# Substitutions in a nanobody against an aphid MADF domain-containing protein

The target is a MADF domain-containing protein from Aphididae.

Target sequence: MKFIHLYEIHEVLWNTIVPEYKNKHARQIALEKICNEMAIENFGVNEAKAKINNMRSAYCQEVKKLIASKHSETGTDSIYKPTVPWFNLMDSFPKSHVI

Starting nanobody, numbered sequentially along the chain: EVKLVESGGGLVQPGGSLRLSCAASGSTDGLYGMGWYRQTPGKQRDLVADIDVYLRPKYGDSVKGRFTISRDNTKNTVYLQMNSLKPEDTAVYYCYGEGFLDDPYWGQGTQVTVSS

All structures and changes in binding described here were computed, not measured.

## Step 1: F100→Y/P104→L

In the binder's CDR3, F100 packed against the target's Y7, I52 and R56, while P104 had no steady contact. With F100→Y/P104→L, predicted binding dropped below that of the starting design.

L104 reached target K22, but Y100 only grazed R27 and R56, and binder D50 lost its hold on target H97. The added hydroxyl may have suited a partly hydrophobic site poorly, though removing the proline could also have disturbed the loop.

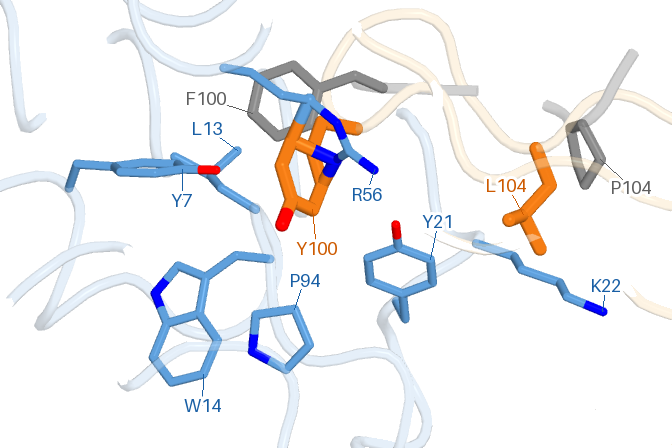
F100→Y/P104→L near target Y7, K22 and R56, with old side chains in gray, new ones in orange and target residues in blue. Each close-up shows one of several predicted models, with close polar atoms joined by dashes; the text counts only contacts that most of the models share.

## Step 2: Y54→A

Y54, in CDR2, lay against the target's V63 and I67 and hydrogen-bonded to its D91. When it was trimmed by Y54→A, predicted affinity fell.

Alanine kept only the I67 contact. The likely cost was losing both the ring, which covered a hydrophobic stretch of helix, and the hydroxyl that reached the aspartate.

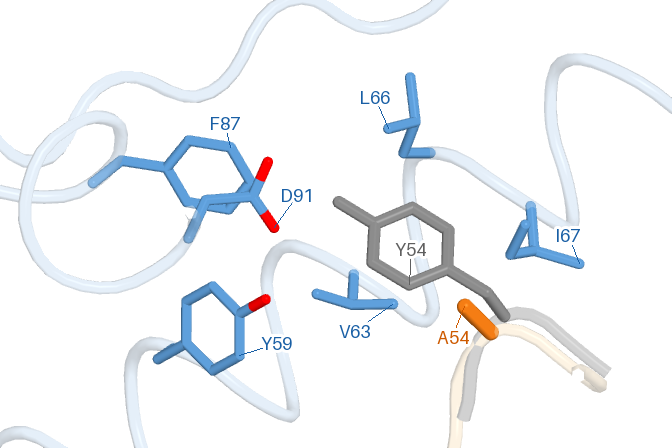
Y54→A near target V63, I67 and D91.

## Step 3: D103→N

D103, in CDR3, formed a salt bridge with the target's K24. The computed effect of D103→N on binding was about neutral, and the starting design remained the current lead.

Asparagine, similar in shape but uncharged, only brushed K24, and binder G30 lost its backbone hydrogen bond to target R56. The salt bridge apparently contributed little, as is common when water competes for both charges.

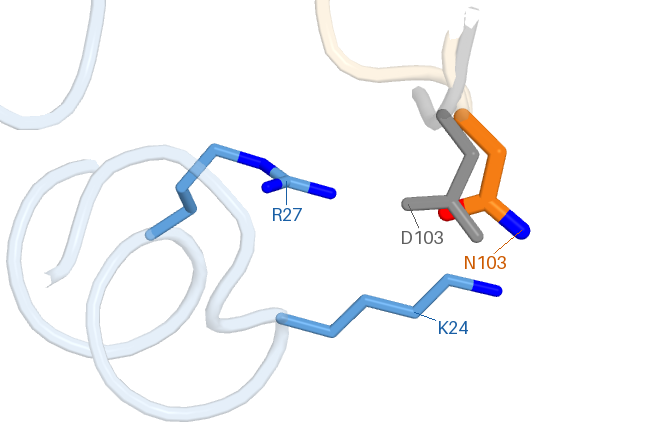
D103→N beside target K24 and R27.

## Step 4: D50→I

D50, in CDR2, packed against the target's H97 and hydrogen-bonded to it. D50→I left predicted binding level with the current lead and was not kept.

Isoleucine found no steady partner, while binder K58 gained packing against target I99. Either the H97 interaction was dispensable or the new contact made up for it.

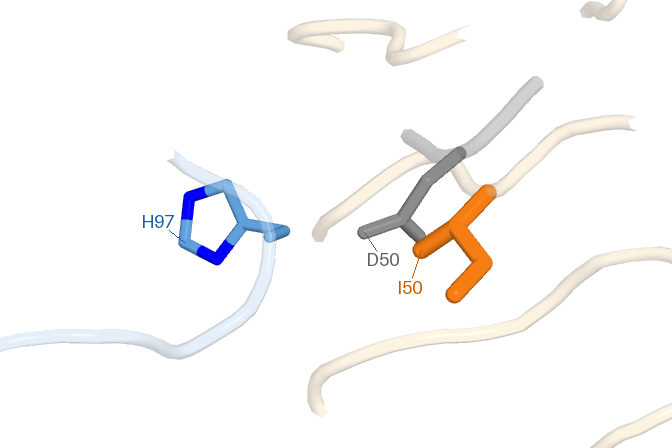
D50→I beside target H97.

## Step 5: Y54→F/D103→T

Y54→F/D103→T took away the binder hydroxyl that bonded to target D91 and the carboxylate that paired with target K24. Predicted affinity fell sharply.

No reliable bound structure emerged, so there were no new contacts to read. Since step 3 had tolerated losing the charge at 103, I would suspect the missing hydroxyl, but the β-branched threonine could equally have upset CDR3.

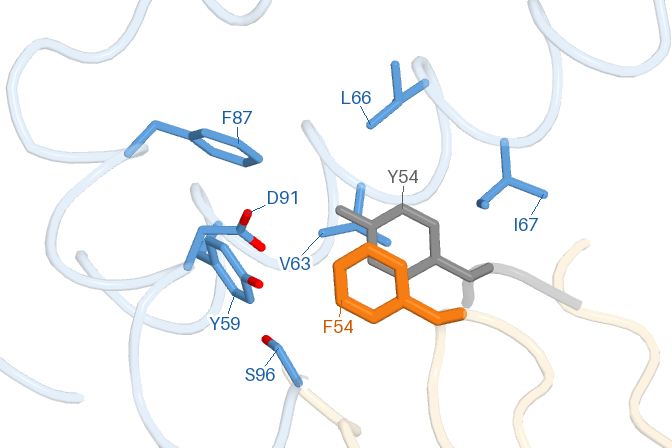
Y54→F near target V63, I67 and D91.

## Step 6: L55→G/D103→Y

L55, in CDR2, rested on the target's I67, and D103 was paired with its K24. The predicted effect of L55→G/D103→Y was strongly detrimental.

The nanobody could not be placed with confidence. Glycine removes a hydrophobic side chain and loosens the backbone, while tyrosine puts a bulky ring where a small acid sat. Either could have been responsible.

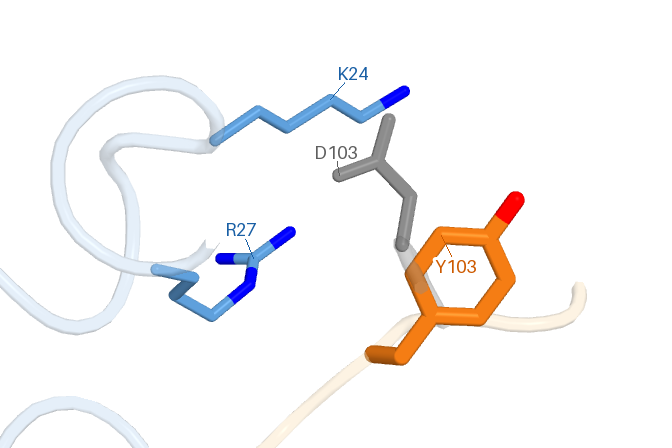
D103→Y laid onto the earlier design's pose, beside target K24 and R27.

## Step 7: G30→I/Y54→R

G30, in CDR1, made a backbone hydrogen bond to the target's R56, and Y54 spanned its V63, I67 and D91. With G30→I/Y54→R, modelled binding was weaker than in the current lead.

I30 made only glancing contact with target N53, R56 and S57. R54 formed a salt bridge with D91, but lost the hydrophobic packing and came close to the like charge of target K70. Elsewhere, binder D29 gained contacts with S57 and K64, and binder Y96 with V98, while D50 lost its hydrogen bond to H97. Reaching D91 was apparently not enough, although the bulk at position 30 may have shared the blame.

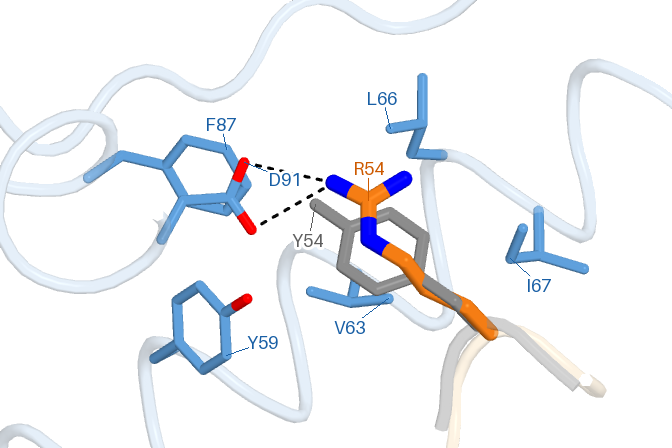
Y54→R near target V63, I67 and D91.

## Step 8: G30→N/L55→F

G30→N/L55→F enlarged the binder glycine that bonded to target R56 and the leucine that lay on target I67. The expected affinity dropped steeply.

The binding mode was too uncertain to interpret. Crowding against the target helix is plausible at either site, but the two substitutions could not be separated.

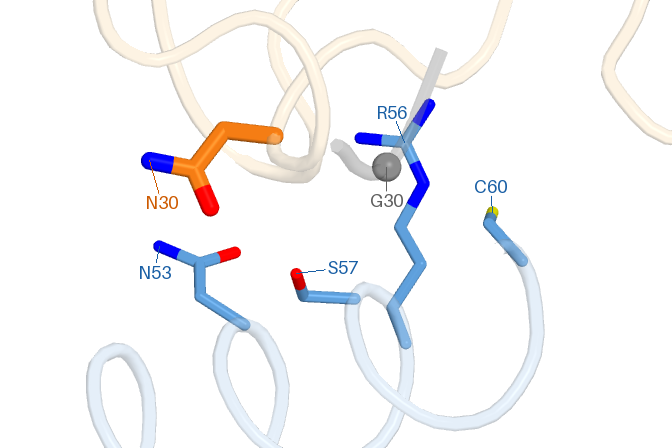
G30→N near target N53, R56, S57 and C60.

## Step 9: G99→I

The binder's G99, in CDR3, hydrogen-bonded through its backbone to the target's R56. The predicted effect of G99→I was favorable, and this variant became the current lead.

The isoleucine itself hardly touched R56, but the nanobody shifted on the target. Binder D29 gained a backbone hydrogen bond to Q61, V53 packed against K64, and Y96 against V98. Binder G30 lost its bond to R56, and L101 left R27 and K49. The benefit was probably indirect: a β-branched residue restricts the backbone far more than glycine, and may have steered CDR3 into a better fit.

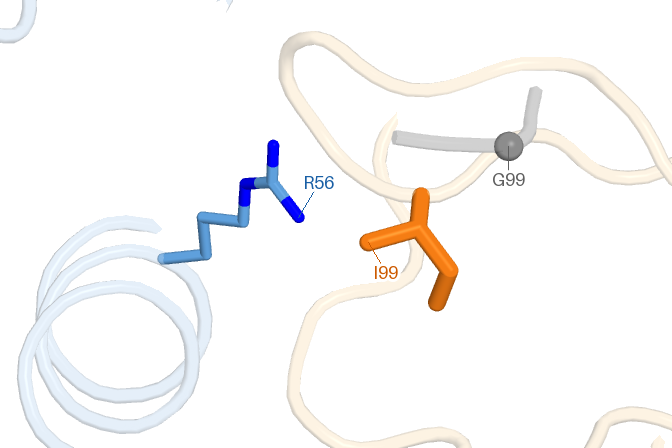
G99→I beside target R56, with the old binder laid onto the new pose.

## Step 10: L55→M/D102→K

In the current lead, L55 still lay on the target's I67. D102, in CDR3, hydrogen-bonded to target Y21 and both packed against R56 and formed a salt bridge with it. L55→M/D102→K sent predicted binding far down.

No dependable pose was found. Methionine is a fairly conservative replacement for leucine, so the likelier cause was the charge reversal, which would set a lysine against an arginine. It was not tested alone, however.

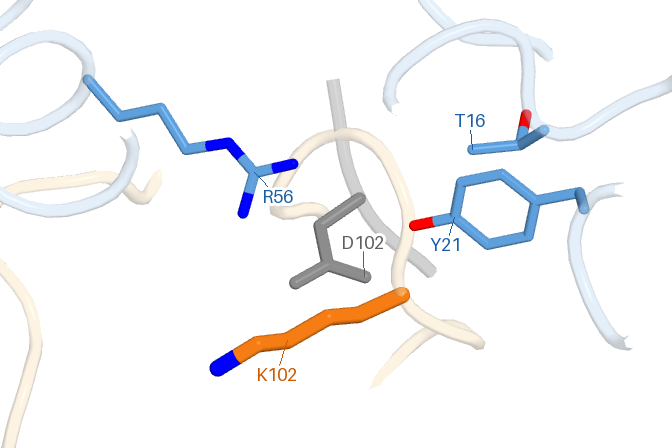
D102→K laid onto the earlier design's pose, near target T16, Y21 and R56.

## Step 11: G30→A/F100→V

Binder G30 now only skimmed the target's R56, S57 and C60, while F100 packed against Y59 and M90 and bonded to R56 through its backbone. On making G30→A/F100→V, predicted affinity rose, and both substitutions joined G99→I in the current lead.

A30 packed against R56. V100 kept the backbone bond and nestled among R56, Y59, C60 and K95, while binder L101 traded target Y7 for M90. The methyl group may have filled a small gap, and the compact valine may have let CDR3 sit closer, freeing M90 for the leucine. Neither can be credited alone.

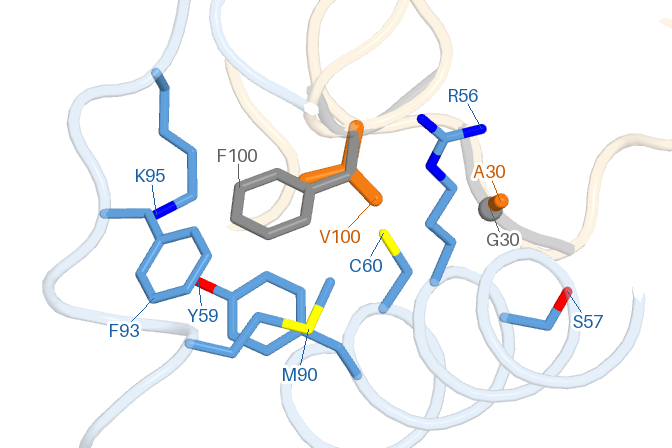
G30→A/F100→V among target R56, Y59, C60, M90 and K95.

## Step 12: Y32→F/Y54→S

Y32, in CDR1, packed against the target's Y59 and K95, and Y54 retained its contacts with V63, I67 and D91. The computed effect of Y32→F/Y54→S on binding was severely unfavorable.

The complex had no trustworthy arrangement. Serine keeps a hydroxyl but is probably too short to reach D91 or cover V63, which would agree with step 2. What the hydroxyl of Y32 contributed remained unknown.

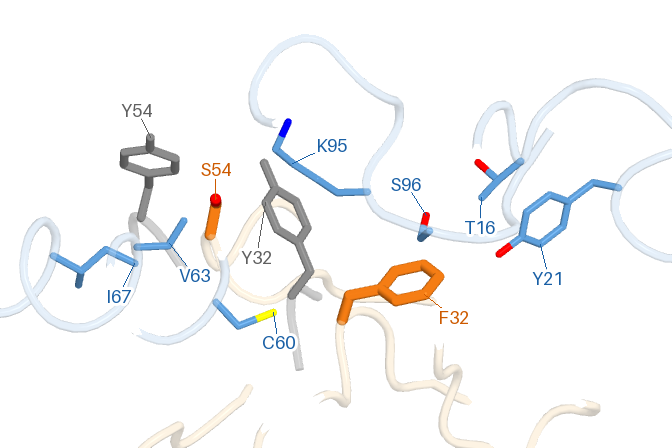
Y32→F/Y54→S near target C60, V63, I67 and K95.

## Step 13: Y96→M/V100→E

At the base of CDR3, Y96 lightly touched the target's V98, while V100 sat among R56, Y59, C60 and K95. With Y96→M/V100→E, predicted binding was far below the current lead.

The nanobody adopted a different pose, with M96 grazing target K22 and E100 against target N53. Despite the basic residues around it, the valine site seemed to favor nonpolar packing, and a carboxylate would be costly to bury there. The loss of the Y96 ring may also have mattered.

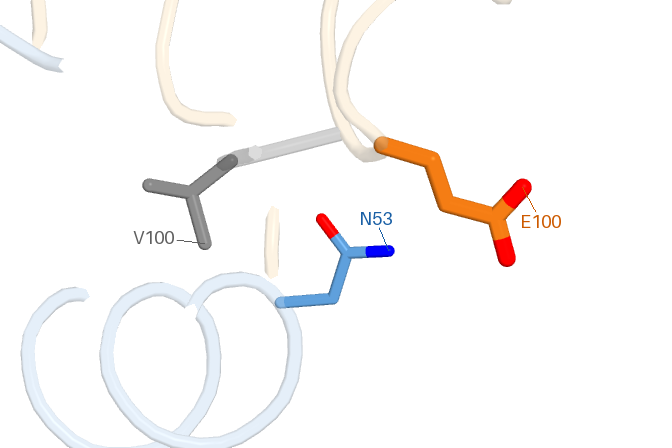
V100→E beside target N53, with the old binder laid onto the new pose.

## Step 14: Y32→I

Y32→I replaced the binder ring that lay against the target's Y59 and K95. Modelled affinity fell a long way.

No convincing pose remained, and this time a single substitution was responsible. Hydrophobicity alone did not seem to suffice: isoleucine is shorter and branched, and lacks both the hydroxyl and the flat face that suits an aromatic neighbor and a lysine chain.

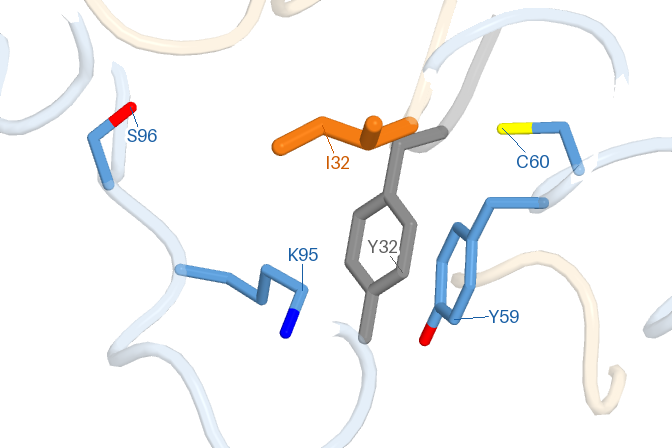
Y32→I laid onto the earlier design's pose, near target Y59, C60 and K95.

## Step 15: V53→F/Y54→L

In CDR2, V53 packed against the target's V63 and K64, next to Y54 on V63, I67 and D91. The predicted effect of V53→F/Y54→L was heavily detrimental.

The model did not settle on a reliable complex. Leucine cannot hydrogen-bond to D91 through its side chain, and phenylalanine may have been too large for the space against the helix.

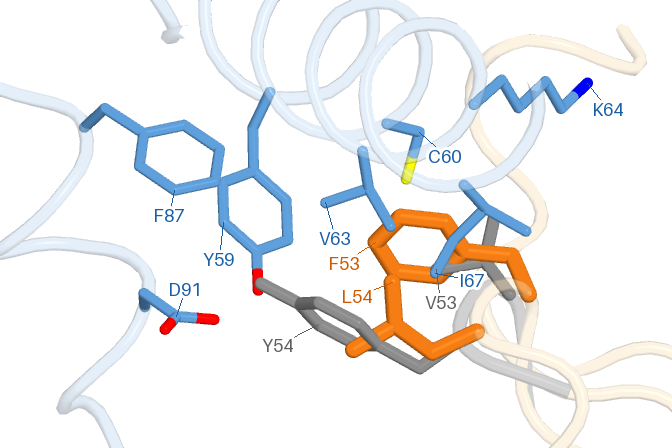
V53→F/Y54→L laid onto the earlier design's pose, near target V63, K64, I67 and D91.

## Step 16: Y54→D

Y54→D put an acid in place of the binder tyrosine that covered target V63 and I67 and bonded to D91. Predicted binding was much weaker than in the current lead.

There was no credible pose to inspect, but the chemistry suggests two penalties. Aspartate offers little to the hydrophobic residues, and it brings a negative charge toward the target's own aspartate.

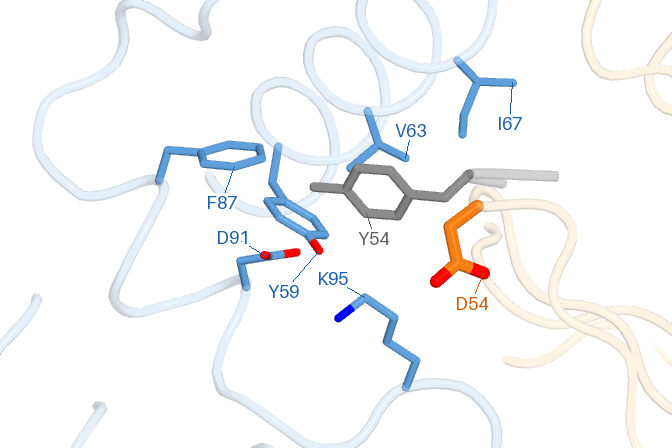
Y54→D near target V63, I67 and D91.

## Step 17: V53→A/L55→I

Binder V53, on the target's V63 and K64, and L55, on its I67, flanked Y54. When they were changed by V53→A/L55→I, predicted affinity fell drastically.

The placement of the nanobody was again uncertain. That two mild substitutions did so much with Y54 intact suggests that CDR2 depended on shape as well as hydrophobicity, though their separate effects were unknown.

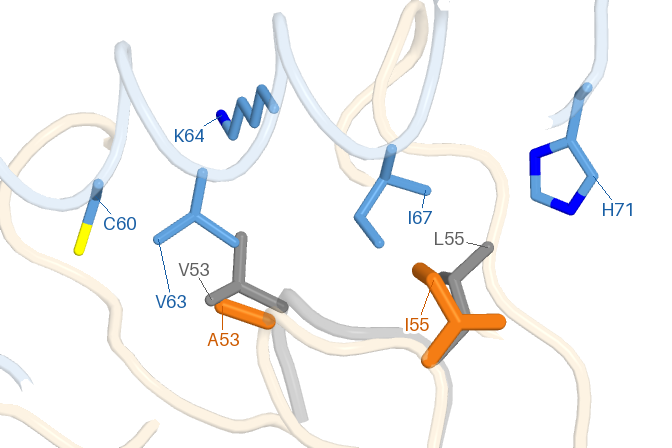
V53→A/L55→I laid onto the earlier design's pose, near target V63, K64 and I67.

## Step 18: L31→I

L31, in CDR1, made only marginal contact with the target's C60. The computed effect of L31→I was essentially neutral, and it was not carried forward.

Isoleucine touched C60 just as lightly, and binder D29 gained a hydrogen bond to target Q61. A side chain so little involved could probably accept its isomer without much consequence.

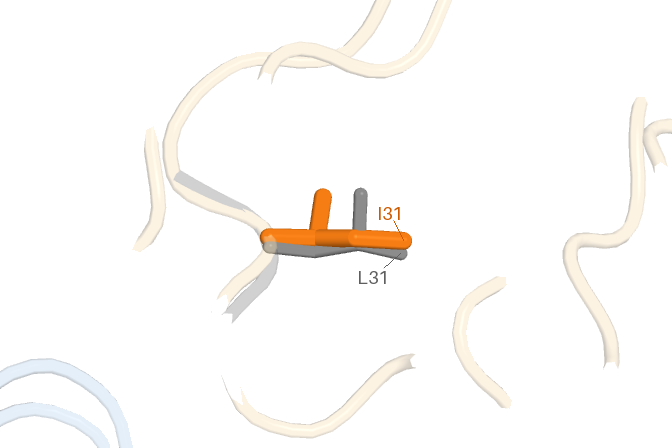
L31→I, with no target residue close enough to be drawn.

## The final design and what the target favors

The best design was the lead from step 11, carrying G30→A/G99→I/F100→V. It was predicted to bind far better than the starting nanobody, with moderate confidence in the modelled interface.

Final sequence: EVKLVESGGGLVQPGGSLRLSCAASGSTDALYGMGWYRQTPGKQRDLVADIDVYLRPKYGDSVKGRFTISRDNTKNTVYLQMNSLKPEDTAVYYCYGEIVLDDPYWGQGTQVTVSS

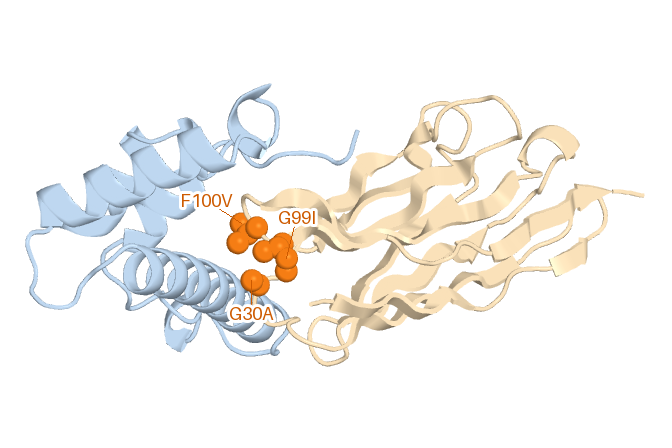
The final complex, with the target in pale blue, the binder in pale orange and the side chains that differ from the start as orange spheres.

The predictions favored a binder that followed the target helix from R56 to I67. Around R56, that meant a small side chain at binder position 30, a compact nonpolar one at 100, and an acid at 102 to pair with the arginine and bond to target Y21. The backbones of V100 and L101 also bonded to R56, while the leucine packed against target W14, M90, F93 and K95. Isoleucine was preferred to glycine at binder position 99, probably for its effect on the loop.

Further along, the predictions favored tyrosine at binder position 32, against target Y59 and K95, and at 54, where it combined packing on V63 and I67 with a hydrogen bond to D91. Every variant that replaced either tyrosine was predicted to bind worse. The aliphatic V53 and L55 also looked worth keeping, although they were only changed in pairs of substitutions. Binder D29 on target S57 and Q61, framework N73 and N76 on K64, and framework Y37 on V98 added support that was never tested.

The predictions argued most directly against a small or acidic residue at binder position 54 and against isoleucine at 32. On the weaker evidence of paired substitutions, they also disfavored larger residues at 30, a charge at 100 and a positive charge at 102. The modest changes tried at 31, 50 and 103 made little predicted difference on their own.